Q: The target is a CBS domain-containing protein from Myroides, with this sequence: MFSLQREIVTAIPYFTSSSTVSECLLYLENKGYSHLPIVDENHFFLGNLLTEDLENTDEATALREMLYDLEHFYLTDQPTPSIFEALNLLSLNDANIIPYLTEEGQLLGIICKEPLSAVWNDSIFLQEHGEHIVVSKATNTFSLSAVSQIVESNNAKLFGVILLNSNDSNTNILIKTNNINTNAILDDFRRHGYEIESNHNDDLYRNELRDRSDYFNKYMNI

The starting minibinder is: SDDIEIKLIKKINDKKLVIITYNKKTDEYKLYLYDYKIEGGEIIPKFIFMLQLKDEKTADRLIENS

Structure prediction before any mutation:
Amino acid sequence: MFSLQREIVTAIPYFTSSSTVSECLLYLENKGYSHLPIVDENHFFLGNLLTEDLENTDEATALREMLYDLEHFYLTDQPTPSIFEALNLLSLNDANIIPYLTEEGQLLGIICKEPLSAVWNDSIFLQEHGEHIVVSKATNTFSLSAVSQIVESNNAKLFGVILLNSNDSNTNILIKTNNINTNAILDDFRRHGYEIESNHNDDLYRNELRDRSDYFNKYMNI
Amino acid sequence: SDDIEIKLIKKINDKKLVIITYNKKTDEYKLYLYDYKIEGGEIIPKFIFMLQLKDEKTADRLIENS
Repeated sequence: MFSLQREIVTAIPYFTSSSTVSECLLYLENKGYSHLPIVDENHFFLGNLLTEDLENTDEATALREMLYDLEHFYLTDQPTPSIFEALNLLSLNDANIIPYLTEEGQLLGIICKEPLSAVWNDSIFLQEHGEHIVVSKATNTFSLSAVSQIVESNNAKLFGVILLNSNDSNTNILIKTNNINTNAILDDFRRHGYEIESNHNDDLYRNELRDRSDYFNKYMNI
Repeated sequence: SDDIEIKLIKKINDKKLVIITYNKKTDEYKLYLYDYKIEGGEIIPKFIFMLQLKDEKTADRLIENS
């Protein structure tokens, strides 16, 4: 049973202005965190330091010398944030962790990106074998309902539709179906004014999307 | 279709719209993401993606955490 509150990692050390870069880097070793939350003496959240900034600073340096580099993003329990708000915040800050605070601003722990991003991996789009079809059409002539009808009128199932890119003249769309009547589906797309850019059986394209789980997270931010 | 039930509509950051539907005929849950803007008091959505969700448990988890 997934819950955002259950994903809070609470067993984290407190790093303050008197902590050293060396102490931070020792903790961060093998964690892969993009950021590290920093607190005051009473555990009130001050901000996040980029791991990259810590790595580029002399190890004997105290964090009080880095307070101008703090980035201010966090979640709080009042009201309880949605998973979609958390994913959006991670994307906006190019982060893989978010501090989680009490209503009063004390650090409770962190939320890690990876458990949240697994929501995309639980889709039929990523899980089921199928056909990946890339089509293009003039921008403003695209219709999700028309795509659905083309697929379903050929007795196939529509697993997903994704906008790949769009400019003022042309829009590219990825469509995933089961492997039923694919050639008839392609012909129907052509008959409805779509250009077929590619079609691939499942495994190559699916692995690319899984390896790029940030693809869906990108759209939470744009 | 008369078989489509809306399980969730949620605005995110004044720029995103999340919709979850259930199709009673096919027993399918779908997640939609739109960008939107408000012009003249009207919501103007732009489609980003639709994904079929694995099952009711997955859909319920997203709804409960929204």

A: All structures and binding changes discussed here are computed predictions, not laboratory measurements.

Q: Rate Val18Leu with Asn65Leu as a modification to the binder.

A: Harmful to predicted binding. Position 18, on the binder's second strand, touches target Phe84 either way. In its helix, Asn65 hydrogen-bonds to the backbone of target Phe2, Leu4 and Ile83, whereas leucine only rests against Phe2 and Ile83. The missing bonds may explain the drop, though neither substitution is isolated.

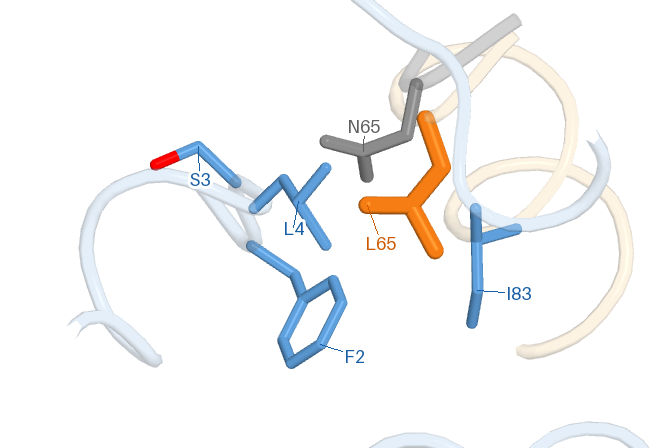
Asn65Leu beside target Phe2, Ser3, Leu4 and Ile83, with the old side chain gray, the new one orange and the target blue. Dashes in these pictures mark polar contacts in a single prediction; a bond that most other predictions lack is treated as absent in the text.

Q: Good or bad for binding: Asn65Gln?

A: Neither, by prediction. The longer amide loses the bond to target Leu4 but keeps those to Phe2 and Ile83, which probably suffices. The starting design remains the baseline.

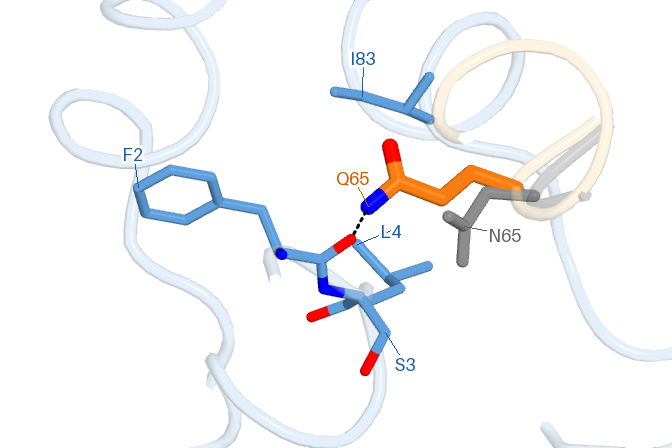
Asn65Gln with target Phe2, Ser3, Leu4 and Ile83.

Q: Is binding lost with Lys10Tyr, Leu31Ile, Asp35Met and Phe47Tyr?

A: Yes, predicted binding declines sharply. Tyr10 gains a hydrogen bond to target Ser82, and Met35 keeps the contact with Ile222. But binder positions 31 and 49 both lose target Trp120, and Tyr47 loses target Val161. Poorer hydrophobic packing may be responsible.

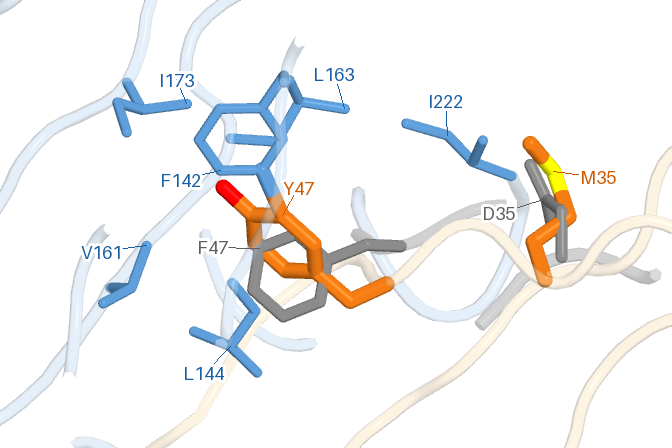
Phe47Tyr and Asp35Met with target Phe142, Leu144, Val161 and Ile222.

Q: Is the Lys54Ile candidate a stronger or weaker binder than the baseline?

A: Much weaker in the prediction, with no reliable placement on the target. Lys54, in a binder loop, makes a backbone hydrogen bond to target Asp122. Isoleucine branches close to the backbone and may not suit the loop's shape.

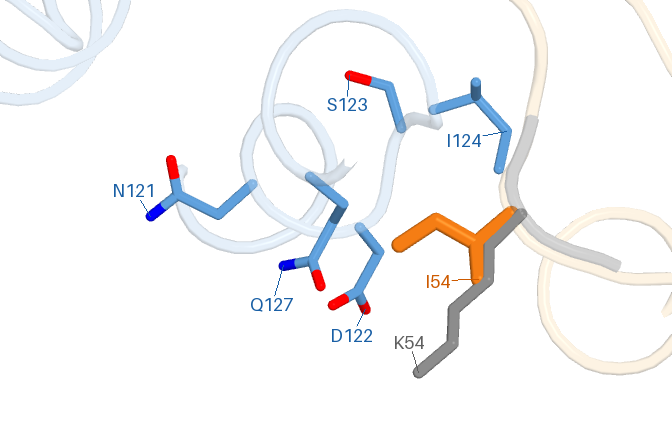
Lys54Ile overlaid on the baseline's pose, near target Asp122, Ser123 and Ile124.

Q: Rate Gln52Leu as positive, negative or null for affinity.

A: Positive, the prediction says, making this the new baseline. On the binder's fourth strand, both residues form backbone bonds with target Ile124 and Phe159 and lie against them. The contacts don't explain the gain, but leucine plausibly suits those nonpolar neighbors better.

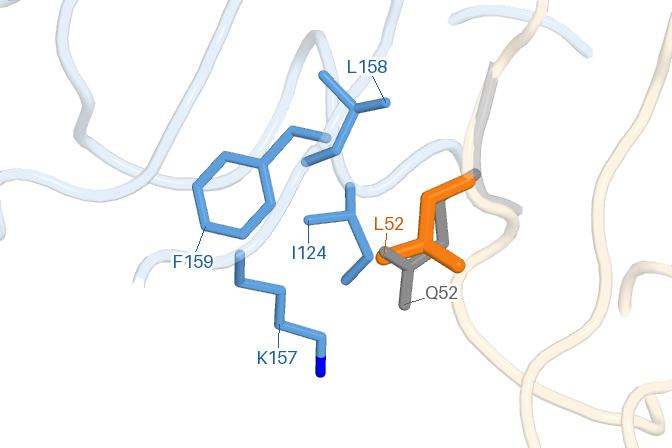
Gln52Leu with target Ile124, Lys157, Leu158 and Phe159.

Q: What do Lys10Tyr, Ile44Phe, Ile48Leu and Phe49Tyr do to the strength of the complex?

A: They are predicted to strengthen it, and all four join the baseline. On the binder's first strand, Lys10 only grazes the target, while Tyr10 hydrogen-bonds to target Ser82 and Glu85 and meets Phe84. On the fourth, Tyr49 keeps Phe49's contact with target Ile162 and adds hydrogen bonds to Trp120 and the Met220 backbone. Leu48 retains the backbone bond to target Leu163, and position 44 has no lasting contact. The tyrosines, which both pack and bond, are plausible but unproven contributors.

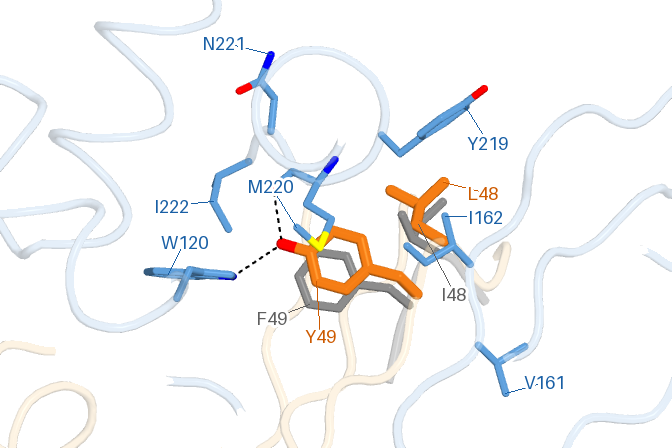
Phe49Tyr and Ile48Leu with target Trp120, Ile162, Tyr219 and Met220.

Q: Rate Leu31Val, Phe47His, Met50Gln and Leu52Ile as a modification.

A: Very harmful, as modelled, leaving no dependable binding mode. In the baseline, Phe47 sits against target Phe142, Leu144 and Val161, and Met50 against Leu158 and Gly160. Polar replacements probably suit this greasy surface badly, though the other two substitutions may contribute.

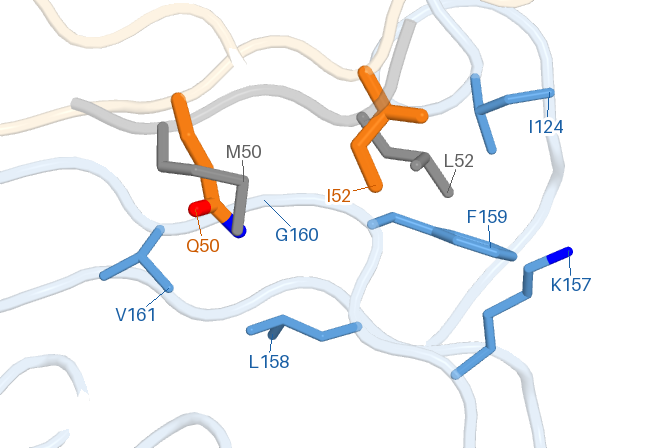
Leu52Ile and Met50Gln overlaid on the baseline's pose, near target Ile124, Leu158, Phe159 and Gly160.

Q: Good or bad for binding: Leu48Tyr with Tyr49Leu?

A: Very bad, by prediction. Tyr48 adds packing against target Leu163 and Tyr219, but Leu49 keeps only Ile162, giving up the hydrogen bonds to Trp120 and Met220. That loss may outweigh the extra contact next door.

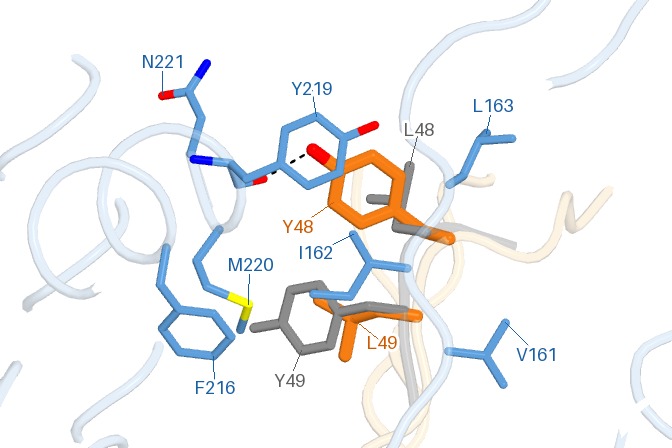
Tyr49Leu and Leu48Tyr with target Ile162, Leu163, Tyr219 and Met220.

Q: Is binding lost with Tyr49Leu and Leu51Asp?

A: Yes, predicted binding falls steeply, and no trustworthy complex emerges. Besides removing the binder's Tyr49 hydroxyl, this puts a charge where Leu51 meets target Phe125 and Met220. Burying a carboxylate there is probably costly.

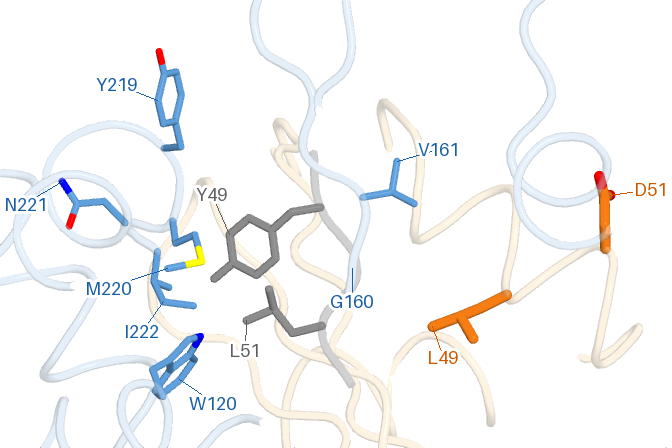
Tyr49Leu and Leu51Asp overlaid on the baseline's pose, near target Trp120, Tyr219 and Met220.

Q: With Ile12Tyr, Leu31Phe, Tyr49Leu and Leu51Tyr, is the binder stronger or weaker than the baseline?

A: Predicted to be far weaker, with its position uncertain. Rings replace Ile12, beside target Phe84 and Asn88, Leu31, near Trp120, and Leu51, against Phe125 and Met220. Crowding could compound the loss of the binder's Tyr49.

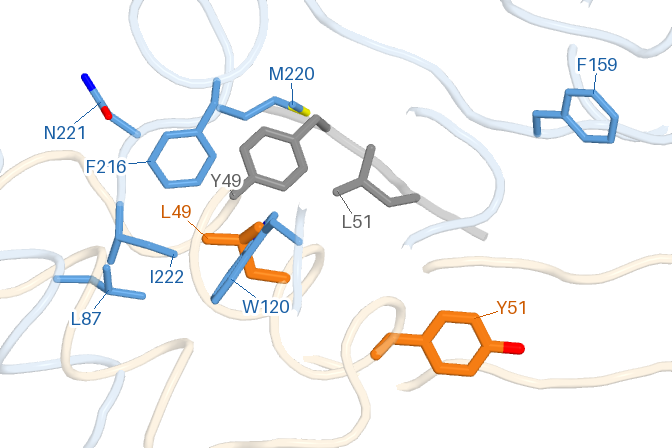
Tyr49Leu and Leu51Tyr overlaid on the baseline's pose, near target Trp120, Phe216 and Met220.

Q: Rate Leu52Phe, Thr58Met, Asn65Tyr and Ser66Gln as positive, negative or null for affinity.

A: Strongly negative, in the prediction. Phe52 keeps its backbone bonds and Met58 reaches target Asp122. However, Tyr65 loses the bonds to target Phe2 and Ile83, Gln66 leaves Phe84, and salt bridges to target Glu152 and Lys157 disappear. As with leucine at 65, losing the amide may matter.

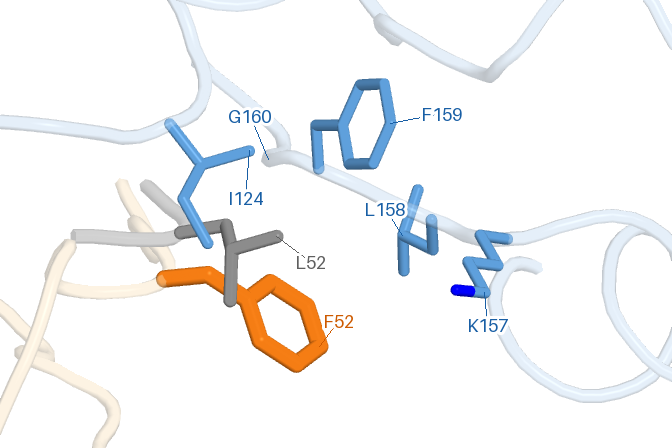
Leu52Phe with target Ile124, Lys157, Leu158 and Phe159.

Q: What do Lys46Glu, Leu48Phe, Leu52Ile and Asn65Asp do to the complex?

A: They weaken it greatly, as computed, and no convincing arrangement is found. Leu48 and Leu52 normally bond to the target's backbone at Leu163, Ile124 and Phe159, and differently shaped side chains might disturb that pairing. Asp65 also lacks asparagine's side-chain hydrogen-bond donor. The effects cannot be separated.

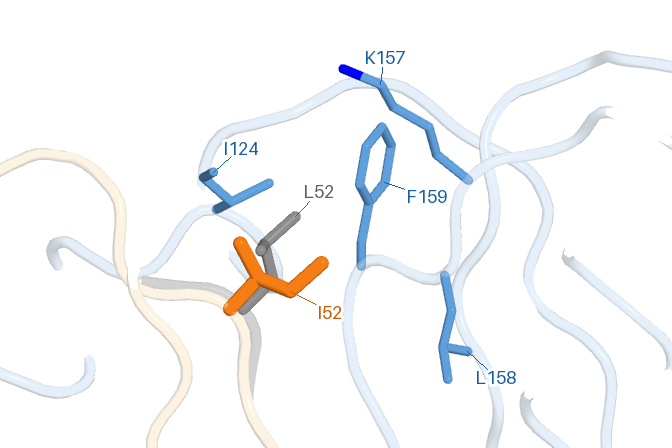
Leu52Ile with target Ile124, Lys157, Leu158 and Phe159.

Q: Rate Lys54Pro with Thr58Ala as a modification.

A: Beneficial in the prediction, so both enter the baseline. Pro54 touches target Ile124 as the lysine does, and Ala58, in the helix, only brushes Val119. Binder Arg61 trades its salt bridge with target Asp122 for a bond to the Pro115 backbone, while binder Leu52 loses its bond to Ile124. These contacts don't clearly explain the gain. Proline may fix a loop shape that isoleucine disfavors, and alanine may steady the helix.

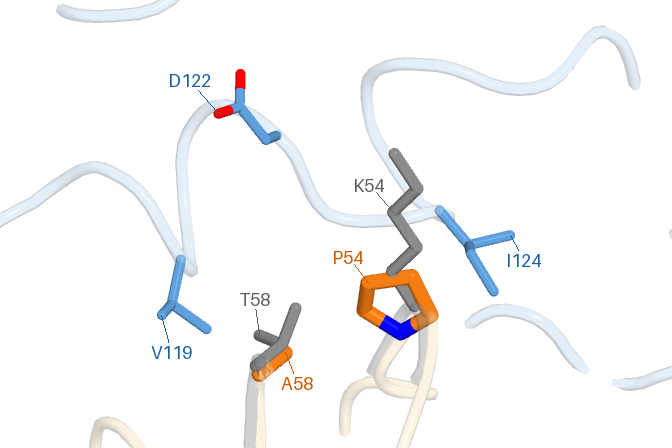
Lys54Pro and Thr58Ala with target Val119, Asp122 and Ile124.

Q: Good or bad for binding: Glu28Asp, Tyr49Phe, Leu53Ile and Arg61Phe?

A: Predicted to be very bad. Positions 28 and 53 have little contact either way. Phe49 still meets target Ile162 and Met220 but loses both hydrogen bonds, and Phe61 gains target Ile83 but drops the bond to Pro115. Nonpolar contact apparently fails to replace those bonds.

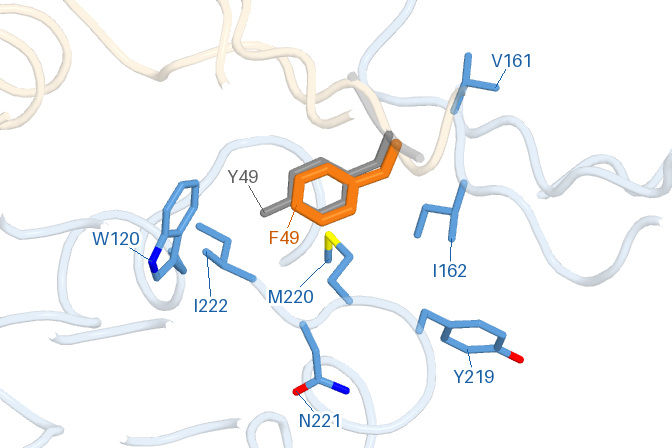
Tyr49Phe with target Trp120, Ile162, Tyr219 and Met220.

Q: Is binding lost with Lys46Arg, Leu48Ile, Arg61Leu and Leu62Phe?

A: Yes, predicted binding declines steeply. Arg46 stays peripheral, and Ile48 adds contact with target Tyr219. Leu61 loses target Val119 and the Pro115 bond, while Phe62 meets the same Ile83, Phe84, Val119 and Trp120 as the leucine. Losing the arginine or overfilling that patch could be responsible.

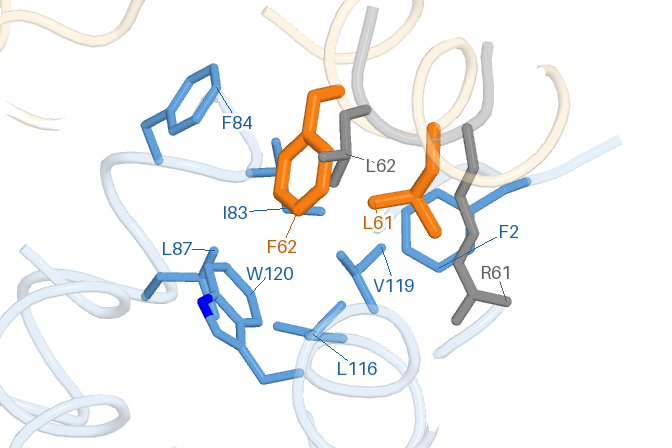
Leu62Phe and Arg61Leu with target Phe2, Ile83, Phe84, Val119 and Trp120.

Q: Which design comes out best overall?

A: The one carrying Lys10Tyr, Ile44Phe, Ile48Leu, Phe49Tyr, Gln52Leu, Lys54Pro and Thr58Ala. It is predicted to bind far better than the start, with a confidently modelled interface.

Its sequence is: SDDIEIKLIYKINDKKLVIITYNKKTDEYKLYLYDYKIEGGEIFPKFLYMLLLPDEKAADRLIENS

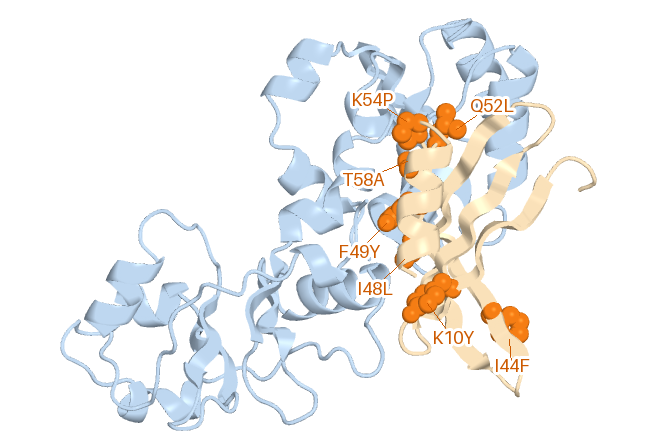
The whole final complex, with the target pale blue, the binder pale orange and side chains that differ from the start as orange spheres.

Q: What does this target want from a binder?

A: The predictions favor a strand, binder positions 47 to 52, that pairs with the target's backbone at Phe159, Val161 and Leu163 and offers mostly nonpolar side chains: Phe47, Met50, Leu51 and Leu52. Tyr49 adds hydrogen bonds to target Trp120 and Met220. Binder Tyr10, Ile12 and Leu62 cover target Phe84, while Arg61 and an amide at 65 bond to the target's backbone. Proline at 54 with alanine at 58 is also favored.

The predictions argue against isoleucine at binder position 54 and, less directly, against polar or charged residues at 47, 50 and 51, losing the hydroxyl at 49, or hydrophobic replacements at 61 and 65. Those last warnings are tentative, because each rests on candidates with several substitutions.